This account follows an antibody Fv, a paired VH and VL, designed against a protein annotated as a peptidase; the sequence shown may be only one of its domains. Every structure and every ranking described here was computed, and nothing was measured at the bench.

Target sequence: MIKSFGHRALKRLYEQDDGSRLPQDMVPRIAAILAALDSAGSPQDLDRPSLRLHPLKGKRQGKWAVTVRANWRITFSMSDGNAFDVDFEDYH

Starting design: VH: EVQLVESGGGLVQPGGSLRLSCAASGFTFDTYTDHWVRQAPGKGLEWVGALRSSGTIYYNSNLKSRFTISRDTSKNTVYLQMNSLRAEDTAVYYCARSQGMSGPNRREYWGQGTLVTVSS VL: DIQMTQSPSSLSASVGDRVTITCRASESILVAISWYQQKPGKAPKLLIYNSKRLASGVPSRFSGSGSGTDFTLTISSLQPEDFATYYCKQTYSLPRTFGQGTKVEIK

Here is the predicted structure of the unmutated complex.
């Protein structure tokens, strides 16, 4: 399950099915990634080529990232089969 | 008690136009997605497009330019405008309303469909 | 477009049998798959969403599994009312695409 969010628009999509505050061309893929996180037992359940799953380093050690599109990523941590601090960012 | 009712189907000649309606009633949620899905006689299902409650529209690009989805929120009705109809557009057209796209508790409701026959 | 290939195209089984239907996506769709039941002259009915989640009001004999490209719908003990055509649908990308269907006949 997803237990917490770092991004209010992701939380609204997950809890209320309200994607209006996200880039509309990305909503279907964001929703699919959230559904995968909801059912994942570990980060490796998202280890697919198109997602480019990788661990983050430095200050963000212990978190993982997957690619939504271009420079947009969803970041998260996992513990005991739950996802935490699920965030959506444009990094560059 | 929730209900979706399609209407506006019928017989039309090639090159003609039809507007299908999907009237929704009994729904209590403010966020949802309405879909149009068609099924040719004896064939499988084909997604036509969708309209989110936010106003965002998605089309099947293989059918684009001939079909337009719109909504009248005062009547809680979604429309499918079909232009330049061809024999291969002959199908039962369903509307469906879905909720819970990314989370638990997905609900999905379907109308009973309306038949469109494109024949000379 | 993501192609969804169902197998088998049809099957016959007896009441009480375990029935398995598979669906393969042409590329990874994570868990973004739904399964539908359609009876003649009726609209499709959602059975399973997000690969393994049971829709409200659907009997527990229906289950789903899989992630990535290979997915399965299972009916643990086939009942007479389960005669229908079953479809998978990917919900990962646009356009949404369905498998071609699997007709289940009761012997």
């Amino acid at each position: 399950m997803i237990k917490s969010f770092g991004h209010r628009a992701l939380k609204r999509l997950y809890e209320q099915d309200d994607g209006s505050r996200l880039p509309q061309d990305m909503v279907p893929r964001i929703a699919a990634i959230l559904a995968a996180l909801d059912s994942a037992g570990s980060p490796q359940d998202l280890d697919r080529p198109s997602l480019r799953l990788h661990p983050l380093k430095g200050k963000r050690q212990g978190k993982w990232a997957v690619t939504v599109r271009a420079n947009w990523r969803i970041t998260f941590s996992m513990s005991d089969g739950n996802a935490f601090d699920v965030d959506f960012e444009d990094y560059h | 008690e929730v209900q979706l009712v399609e209407s506006g189907g019928g017989l039309v000649q090639p090159g003609g136009s039809l507007r299908l309606s999907c009237a929704a009633s009994g729904f209590t949620f403010d966020t949802y997605t309405d879909h149009w899905v068609r099924q040719a006689p004896g064939k499988g299902l084909e997604w036509v497009g969708a309209l989110r409650s936010s106003g965002t529209i998605y089309y099947n690009s293989n059918l684009k330019s001939r079909f337009t989805i719109s909504r009248d929120t005062s009547k809680n009705t979604v429309y499918l405008q079909m232009n330049s109809l061809r024999a291969e557009d002959t199908a039962v057209y369903y509307c469906a309303r879905s909720q819970g796209m990314s989370g638990p508790n997905r609900r999905e409701y379907w109308g009973q469909g309306t038949l469109v026959t494109v024949s000379s | 477009d993501i192609q969804m290939t169902q197998s088998p195209s049809s099957l016959s089984a007896s009441v009480g049998d375990r029935v398995t239907i598979t669906c393969r996506a042409s590329e990874s769709i994570l868990v973004a798959i739904s399964w539908y039941q359609q009876k003649p002259g009726k609209a499709p009915k959602l059975l399973i969403y997000n690969s393994k989640r049971l829709a409200s009001g659907v009997p527990s004999r229906f289950s789903g599994s899989g992630s990535g490209t290979d997915f399965t719908l299972t009916i643990s003990s086939l009942q007479p009312e389960d005669f229908a055509t079953y479809y998978c649908k990917q919900t990962y990308s646009l356009p949404r695409t369905f498998g071609q269907g699997t007709k289940v006949e009761i012997k």

Residues are numbered sequentially along each chain. In the starting model, VH sat over the end of one target helix and the loop after it. VH T31 hydrogen-bonded to the backbone of the target's Q16, VH R52 formed a salt bridge with D17, and VH M101 lay against D17 and A31. VL ran along a neighboring helix, with L30 and V31 against A36, Y92 near R29 and A32, and R53 paired with D38. The site therefore offered acidic residues to VH and a largely nonpolar helical face to VL. Each design below is compared with the parent, meaning the best-ranked design up to that point.

## VH S98K + VL A32V

This was the S98K + A32V variant, and its predicted binding to the target was stronger than the parent's, so it became the new parent. VH S98, in CDR-H3, had made only slight contact with D17; K98 formed a salt bridge with it. VL A32, in CDR-L1, had grazed the target's A32, whereas V32 lay against A32, A35 and A36. Opposite charges at one site and a larger nonpolar side chain at the other plausibly helped, though the two changes were not separated.

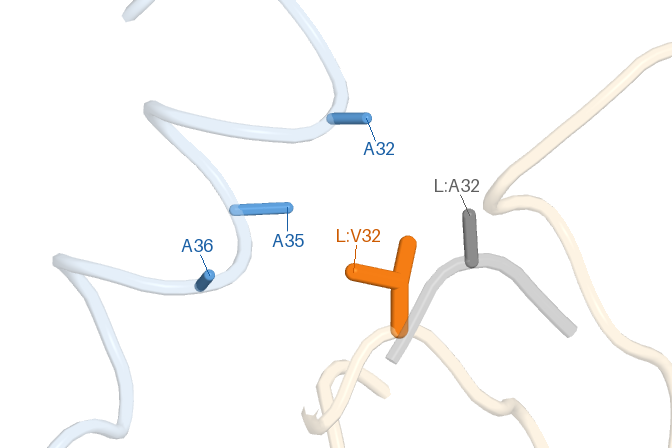
VL A32V near target residues A32, A35 and A36, with the old side chain in gray, the new one in orange and the target in blue. These views use one predicted model apiece and draw its polar contacts as dashes; only those that persist from model to model count as bonds in the text.

## VH G100A + VH S102R + VL L94N

With these three changes, the binder was predicted to rank far below the parent, which stayed in place. In the parent, VH G100 lightly touched E15, Q16 and D17, VH S102 sat against Y14 and hydrogen-bonded to D38, and VL L94 rested on P28. The new contacts could not be modelled with confidence, so they do not explain the drop.

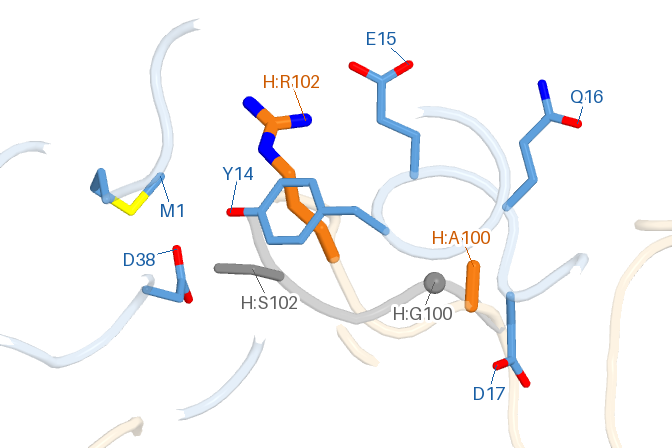
VH S102R and G100A with target residues M1, Y14, E15, Q16, D17 and D38.

## VH G100A + VH S102R

This pair yielded a binder predicted to grip the target much less firmly than the parent, which was kept. VL L94 was intact here, so a large loss did not require the asparagine. The model again gave no reliable placement for A100 or R102. Arginine is much bulkier than the serine that had nestled by Y14 and D38, which may be part of the problem, but G100A was present too.

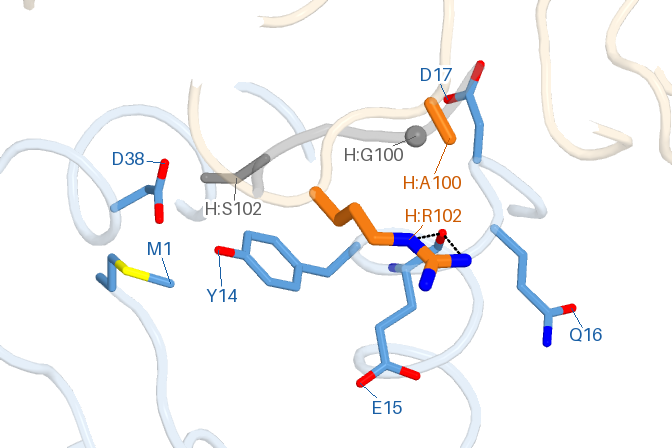
VH S102R and G100A, drawn with target residues M1, Y14, E15, Q16, D17 and D38.

## VH S102R + VL V31I

For this design, predicted target affinity was far lower than the parent's, and the parent did not change. VL V31, in CDR-L1, had contacted A36 and S39, and isoleucine adds only a little nonpolar bulk. Neither new side chain was placed confidently, so the model cannot say which contacts failed or which change mattered more.

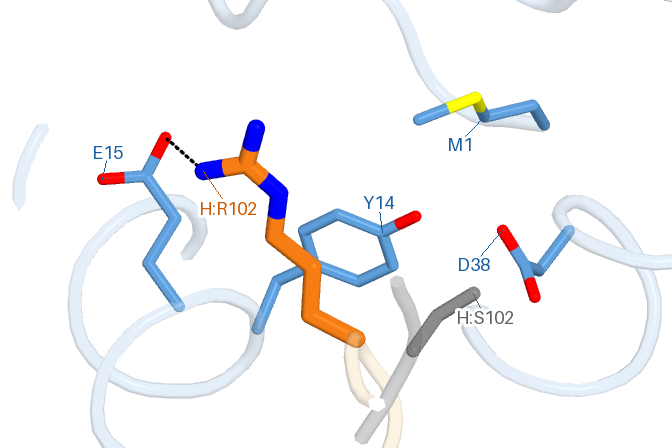
VH S102R with target residues M1, Y14, E15 and D38.

## VH T31H + VH S102R

As long as these two changes were included, the binder was expected to underperform the parent, by a clear but less extreme margin; the parent stayed. H31 kept its contact with D18 but lost T31's hydrogen bond to the Q16 backbone. R102 looked productive, with a hydrogen bond to Y14 and a salt bridge to D38. Meanwhile VL V31 lost S39, V32 lost A36 and N50 lost A35. The new charge pair may have come at the expense of the VL packing.

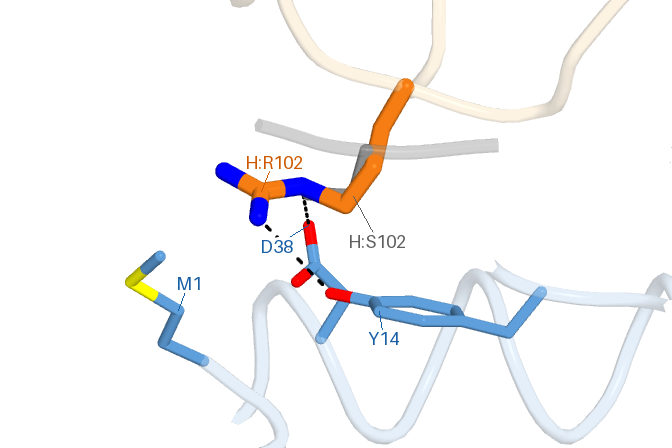
VH S102R with target residues M1, Y14 and D38.

## VH T31H + VH G100A

Under T31H + G100A, the predicted affinity moved upward, and this design became the new parent. H31, in CDR-H1, gave up the threonine's hydrogen bond to the Q16 backbone but rested against both Q16 and D18. A100, in CDR-H3, still made only light contacts, now reaching Y14 as well as E15, Q16 and D17. Histidine's larger side chain may cover more of this surface, but the contacts do not explain the whole gain, nor do they divide it between the changes.

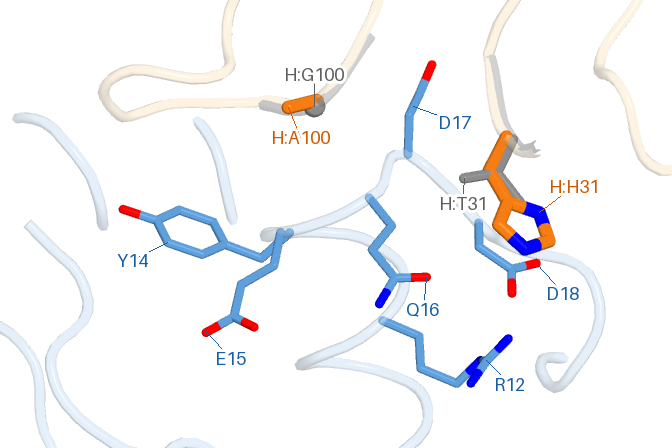
VH T31H and G100A with target residues R12, Y14, E15, Q16, D17 and D18.

## VH S102R + VL V31I, on the new parent

This was the earlier pair placed on the new parent, and its predicted binding was again far weaker than the parent's, which was retained. This time the contacts could be seen. R102 lay against Y14 and E15 and shared a backbone-to-backbone hydrogen bond with Y14, but the serine's hydrogen bond to D38 was gone. VL I31 kept A36 and lost S39. Losing that polar contact with D38 may have contributed, although nearby VH contacts with D17 and D18 also rearranged.

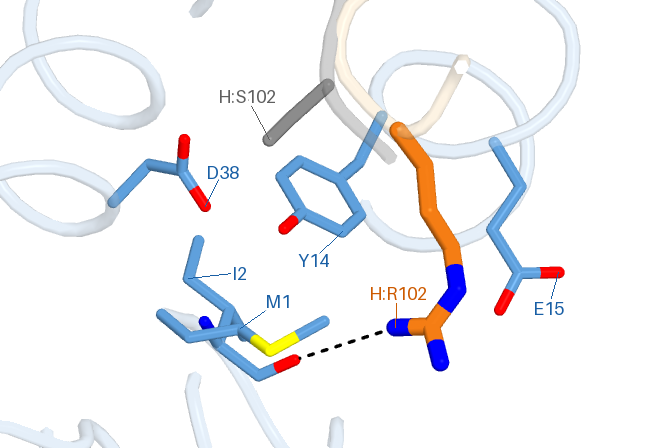
VH S102R with target residues M1, I2, Y14, E15 and D38.

## VH Y32L + VL Y49F + VL N50G

With these three changes, the binder was predicted to rank above the parent, and it took over as the new parent. At first sight the edited positions only lost contacts. VH Y32 and VL Y49 had made slight ones, and L32 and F49 made none that lasted. VL N50, in CDR-L2, had touched A35 and hydrogen-bonded to D38 and S39; G50 merely grazed S39. Elsewhere, VH S53 gained a side-chain hydrogen bond to the Q16 backbone and a backbone hydrogen bond to D17. Those may account for some of the gain, but no single change can be credited.

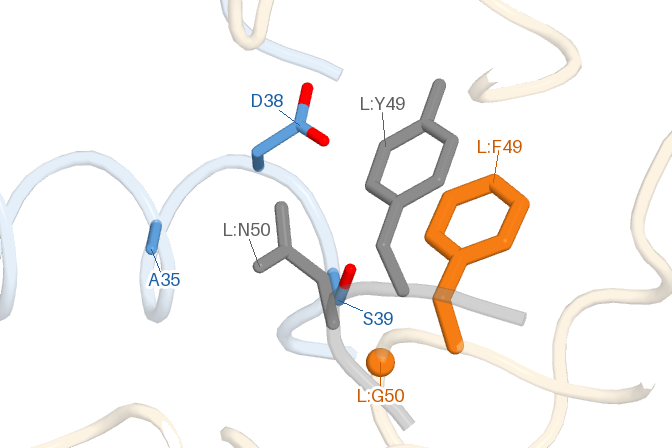
VL N50G and Y49F with target residues A35, D38 and S39.

## VH H31T + VH A100G + VL G50N

These three reversions yielded a binder predicted to grip the target far less firmly than the parent, which stayed. N50 recovered its contacts with A35, D38 and S39, and VH K98 paired with D17. However, T31 and G100 touched the target only lightly, where H31 and A100 had both rested against Q16, and S53 lost its hydrogen bonds to Q16 and D17. The weaker cover over Q16 may matter more than the restored asparagine contacts, though the three reversions were not separated.

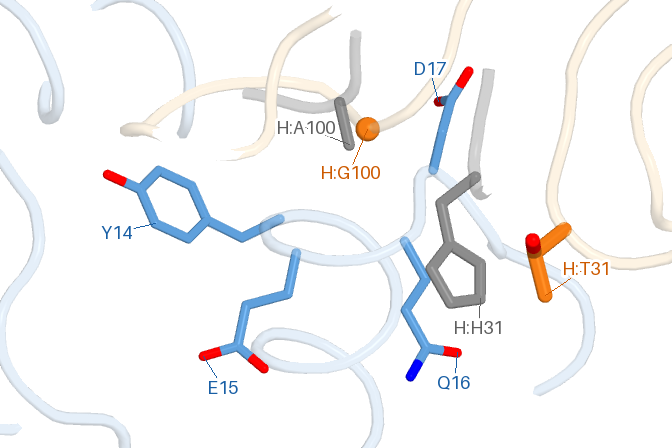
VH A100G and H31T with target residues Y14, E15, Q16 and D17.

## VH H31V + VH S102G + VL V31I

For this trio, predicted target affinity was far lower than the parent's, so the parent remained. VH V31 still contacted Q16, and VL I31 kept A36, S39 and D45 while adding A40. G102 fared differently: it lost the backbone hydrogen bond to Y14 and the packing against Y14 and E15. Glycine has no side chain to fill that space, a likely contributor, but VL R53 and S67 also lost hydrogen bonds to S39 and D45.

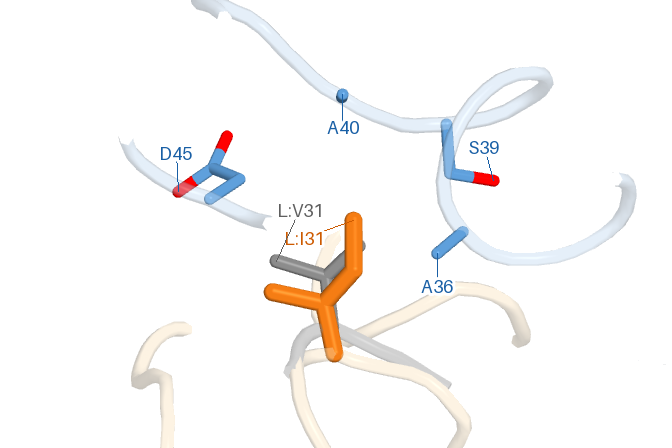
VL V31I with target residues A36, S39, A40 and D45.

## VH A100E + VL V32I

As long as these changes were included, the binder was expected to fall far short of the parent, which was kept. VL I32 looked comfortable against A32, A35 and A36, one alanine more than V32 had touched. VH E100 lost A100's contact with Q16 and only brushed D17. Placing a negative charge near E15 and D17 probably invites repulsion. VH S53 and M101 also lost backbone hydrogen bonds, to D17 and Y14 respectively.

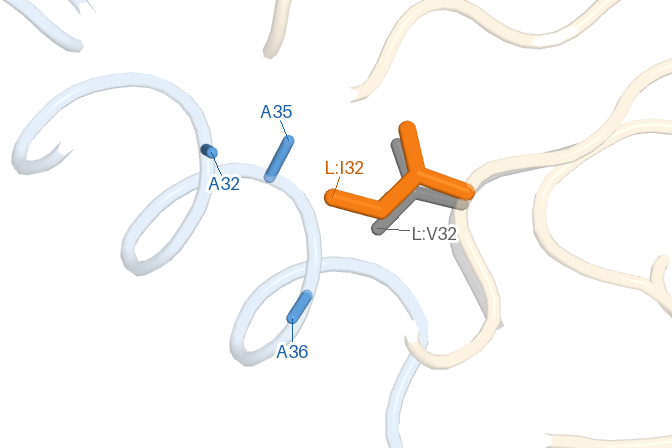
VL V32I with target residues A32, A35 and A36.

## VH H31V + VH M101T

Under H31V + M101T, the predicted affinity moved sharply downward, and the parent was unchanged. M101, in CDR-H3, had filled a pocket lined by L13, Y14, A31, L34 and A35. T101 made only slight contact with M1 and E15, V31 held on to nothing, and the whole binder shifted. Threonine is shorter and more polar than methionine, so it probably could not fill that nonpolar space.

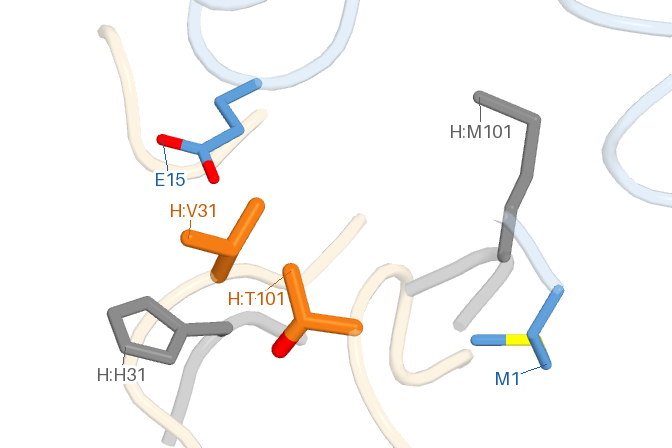
VH M101T and H31V with target residues M1 and E15, the old binder laid onto the new pose.

## VH P104Y + VL G50R

This was the P104Y + G50R variant, and its predicted binding was far weaker than the parent's, which stayed. VH P104 had no lasting contact beforehand, and VL G50 only grazed S39. The new side chains could not be placed reliably, so the contacts offer no explanation.

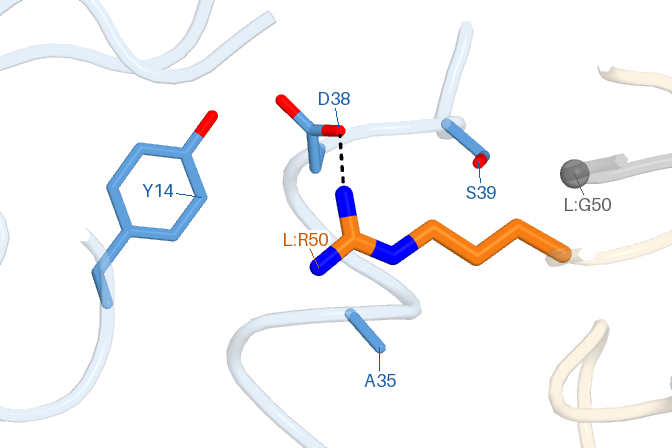
VL G50R with target residues Y14, A35, D38 and S39.

## VL S28F + VL G50S

With both changes in VL, the binder was predicted to rank far below the parent, which was retained. F28, in CDR-L1, still lay against R48 but lost S28's backbone hydrogen bond to it. S50 gained a backbone hydrogen bond to S39. The binder shifted, and VH S53 lost its contacts with Q16 and D17. The bulk of phenylalanine may have forced that movement, though G50S cannot be excluded.

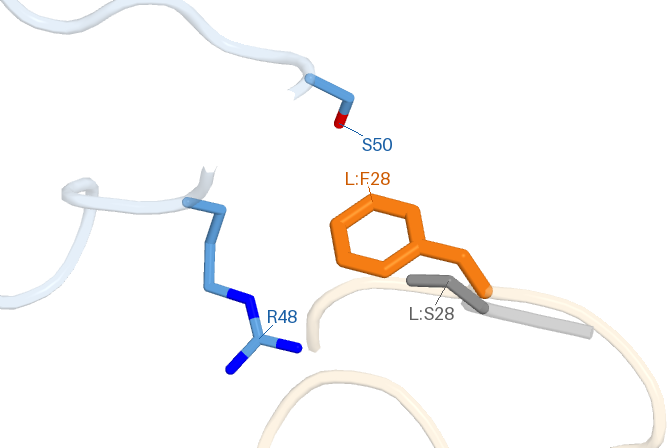
VL S28F with target residues R48 and S50, the old binder laid onto the new pose.

## VH S54Y + VH M101G + VL L30H

This trio yielded a binder predicted to grip the target much less firmly than the parent, which remained. In the parent, VH S54 touched D18, M101 filled its nonpolar pocket, and VL L30 lay against A36, L46, R48 and L51. No new contact was modelled reliably. Two large nonpolar side chains had been removed from nonpolar surroundings, a probable cost.

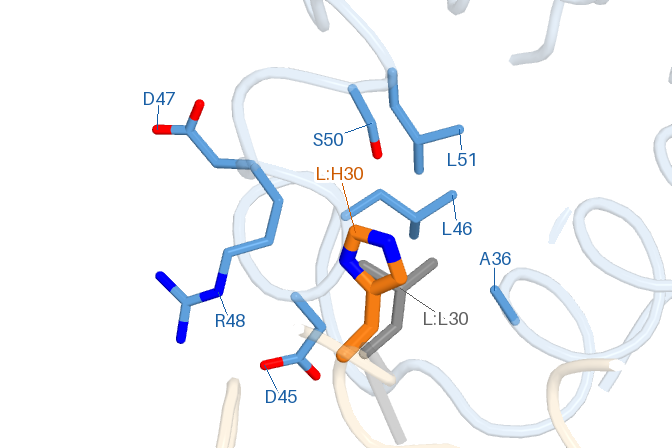
VL L30H with target residues A36, D45, L46, D47, R48, S50 and L51.

## VH H31Y + VH S53K + VL S28D

For this design, predicted target affinity was far lower than the parent's, so the parent stayed. VL D28 formed a sensible salt bridge with R48. On VH, however, Y31 and K53 made no lasting contact, and the binder shifted. The S53 hydrogen bonds to Q16 and D17 vanished, as did R52's salt bridge with D17. One new charge pair apparently could not offset those losses.

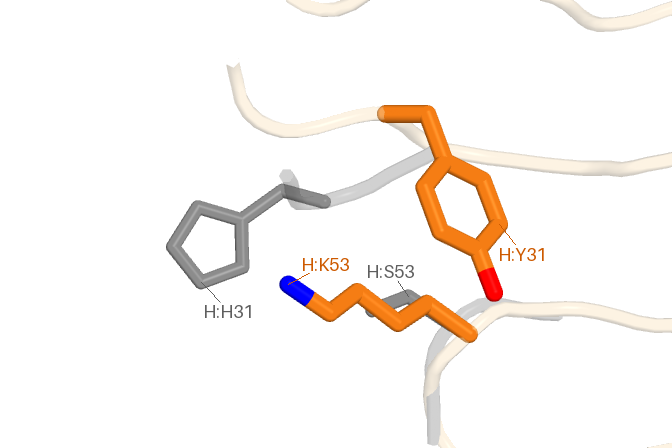
VH S53K and H31Y, the old binder laid onto the new pose, with no target residue close enough to be drawn.

## VH H31V + VL V31I + VL P95I

As long as these changes were included, the binder was expected to trail the parent by a wide margin, and the parent held. VH V31 still touched Q16. VL I31 kept S39 and D45 but lost A36, and position 95 had no lasting contact before or after. VH S53 lost its backbone hydrogen bond to D17, and VH Y58 left P28. These losses fit the direction of the result but do not clearly explain its size.

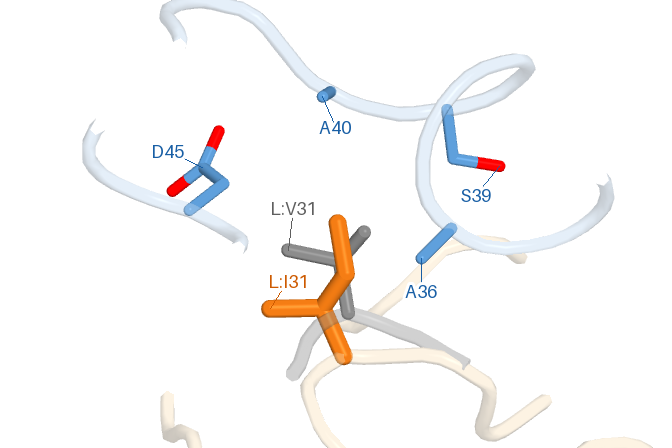
VL V31I with target residues A36, S39, A40 and D45.

## VH S102G + VL L30G

Under S102G + L30G, the predicted affinity moved far downward, leaving the parent in place. G102 kept the backbone hydrogen bond to Y14 but lost the packing against Y14 and E15. VL G30 only brushed D45 and R48, where L30 had covered A36, L46, R48 and L51. Removing both side chains probably left nonpolar surface uncovered.

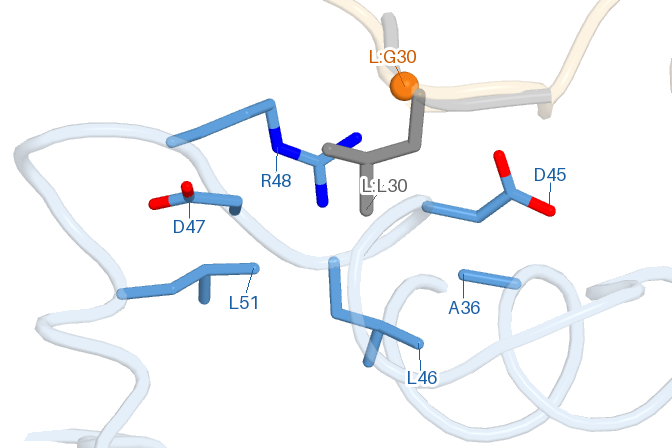
VL L30G with target residues A36, D45, L46, D47, R48 and L51.

## The final design and what this target wants

The best-ranked design was therefore the one that introduced VH Y32L + VL Y49F + VL N50G on top of the earlier gains. It was predicted to bind far better than the starting design.

Final design: VH: EVQLVESGGGLVQPGGSLRLSCAASGFTFDHLTDHWVRQAPGKGLEWVGALRSSGTIYYNSNLKSRFTISRDTSKNTVYLQMNSLRAEDTAVYYCARKQAMSGPNRREYWGQGTLVTVSS VL: DIQMTQSPSSLSASVGDRVTITCRASESILVVISWYQQKPGKAPKLLIFGSKRLASGVPSRFSGSGSGTDFTLTISSLQPEDFATYYCKQTYSLPRTFGQGTKVEIK

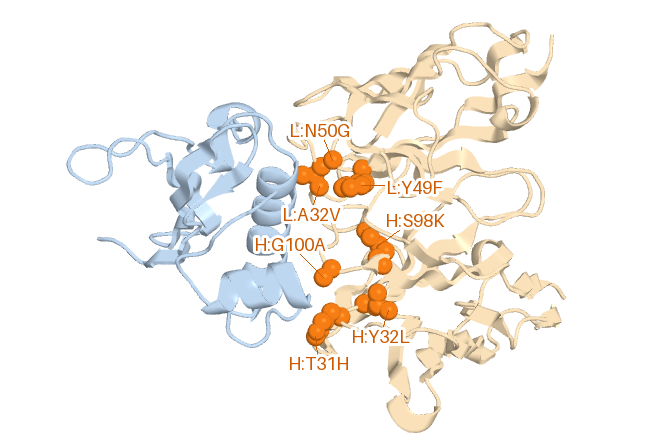
The whole final complex, with the target in pale blue, the binder in pale orange and the side chains that differ from the start as orange spheres.

The predictions favor a nonpolar core flanked by polar and charged contacts. VH M101 should stay long and nonpolar to fill the space between L13, Y14, A31, L34 and A35; threonine and glycine both appeared in much weaker designs. VL L30 calls for a similar side chain over A36, L46 and L51, and the designs with histidine or glycine there also fell far behind. Valine suits VL 31 and 32. Isoleucine kept many of the same contacts but never appeared in an improved design.

Around D17, the predictions favor basic and hydrogen-bonding groups: VH R52, T33 and S53. K98 arrived with a gain, but its salt bridge is absent from the final interface, so its role is less certain. VL R53 and VH R106 pair with D38. VH 102 is best left as serine, since every design with arginine or glycine there ranked lower, even when arginine formed a salt bridge. Histidine at VH 31, alanine at VH 100 and glycine at VL 50 all arrived with gains, and the alternatives tried later did worse, though always alongside other changes.

What to avoid, on these predictions, is an acidic residue at VH 100, bulk at VH 102, and the loss of large nonpolar side chains from the core. A new contact is not enough if it costs the VH grip on Q16 and D17.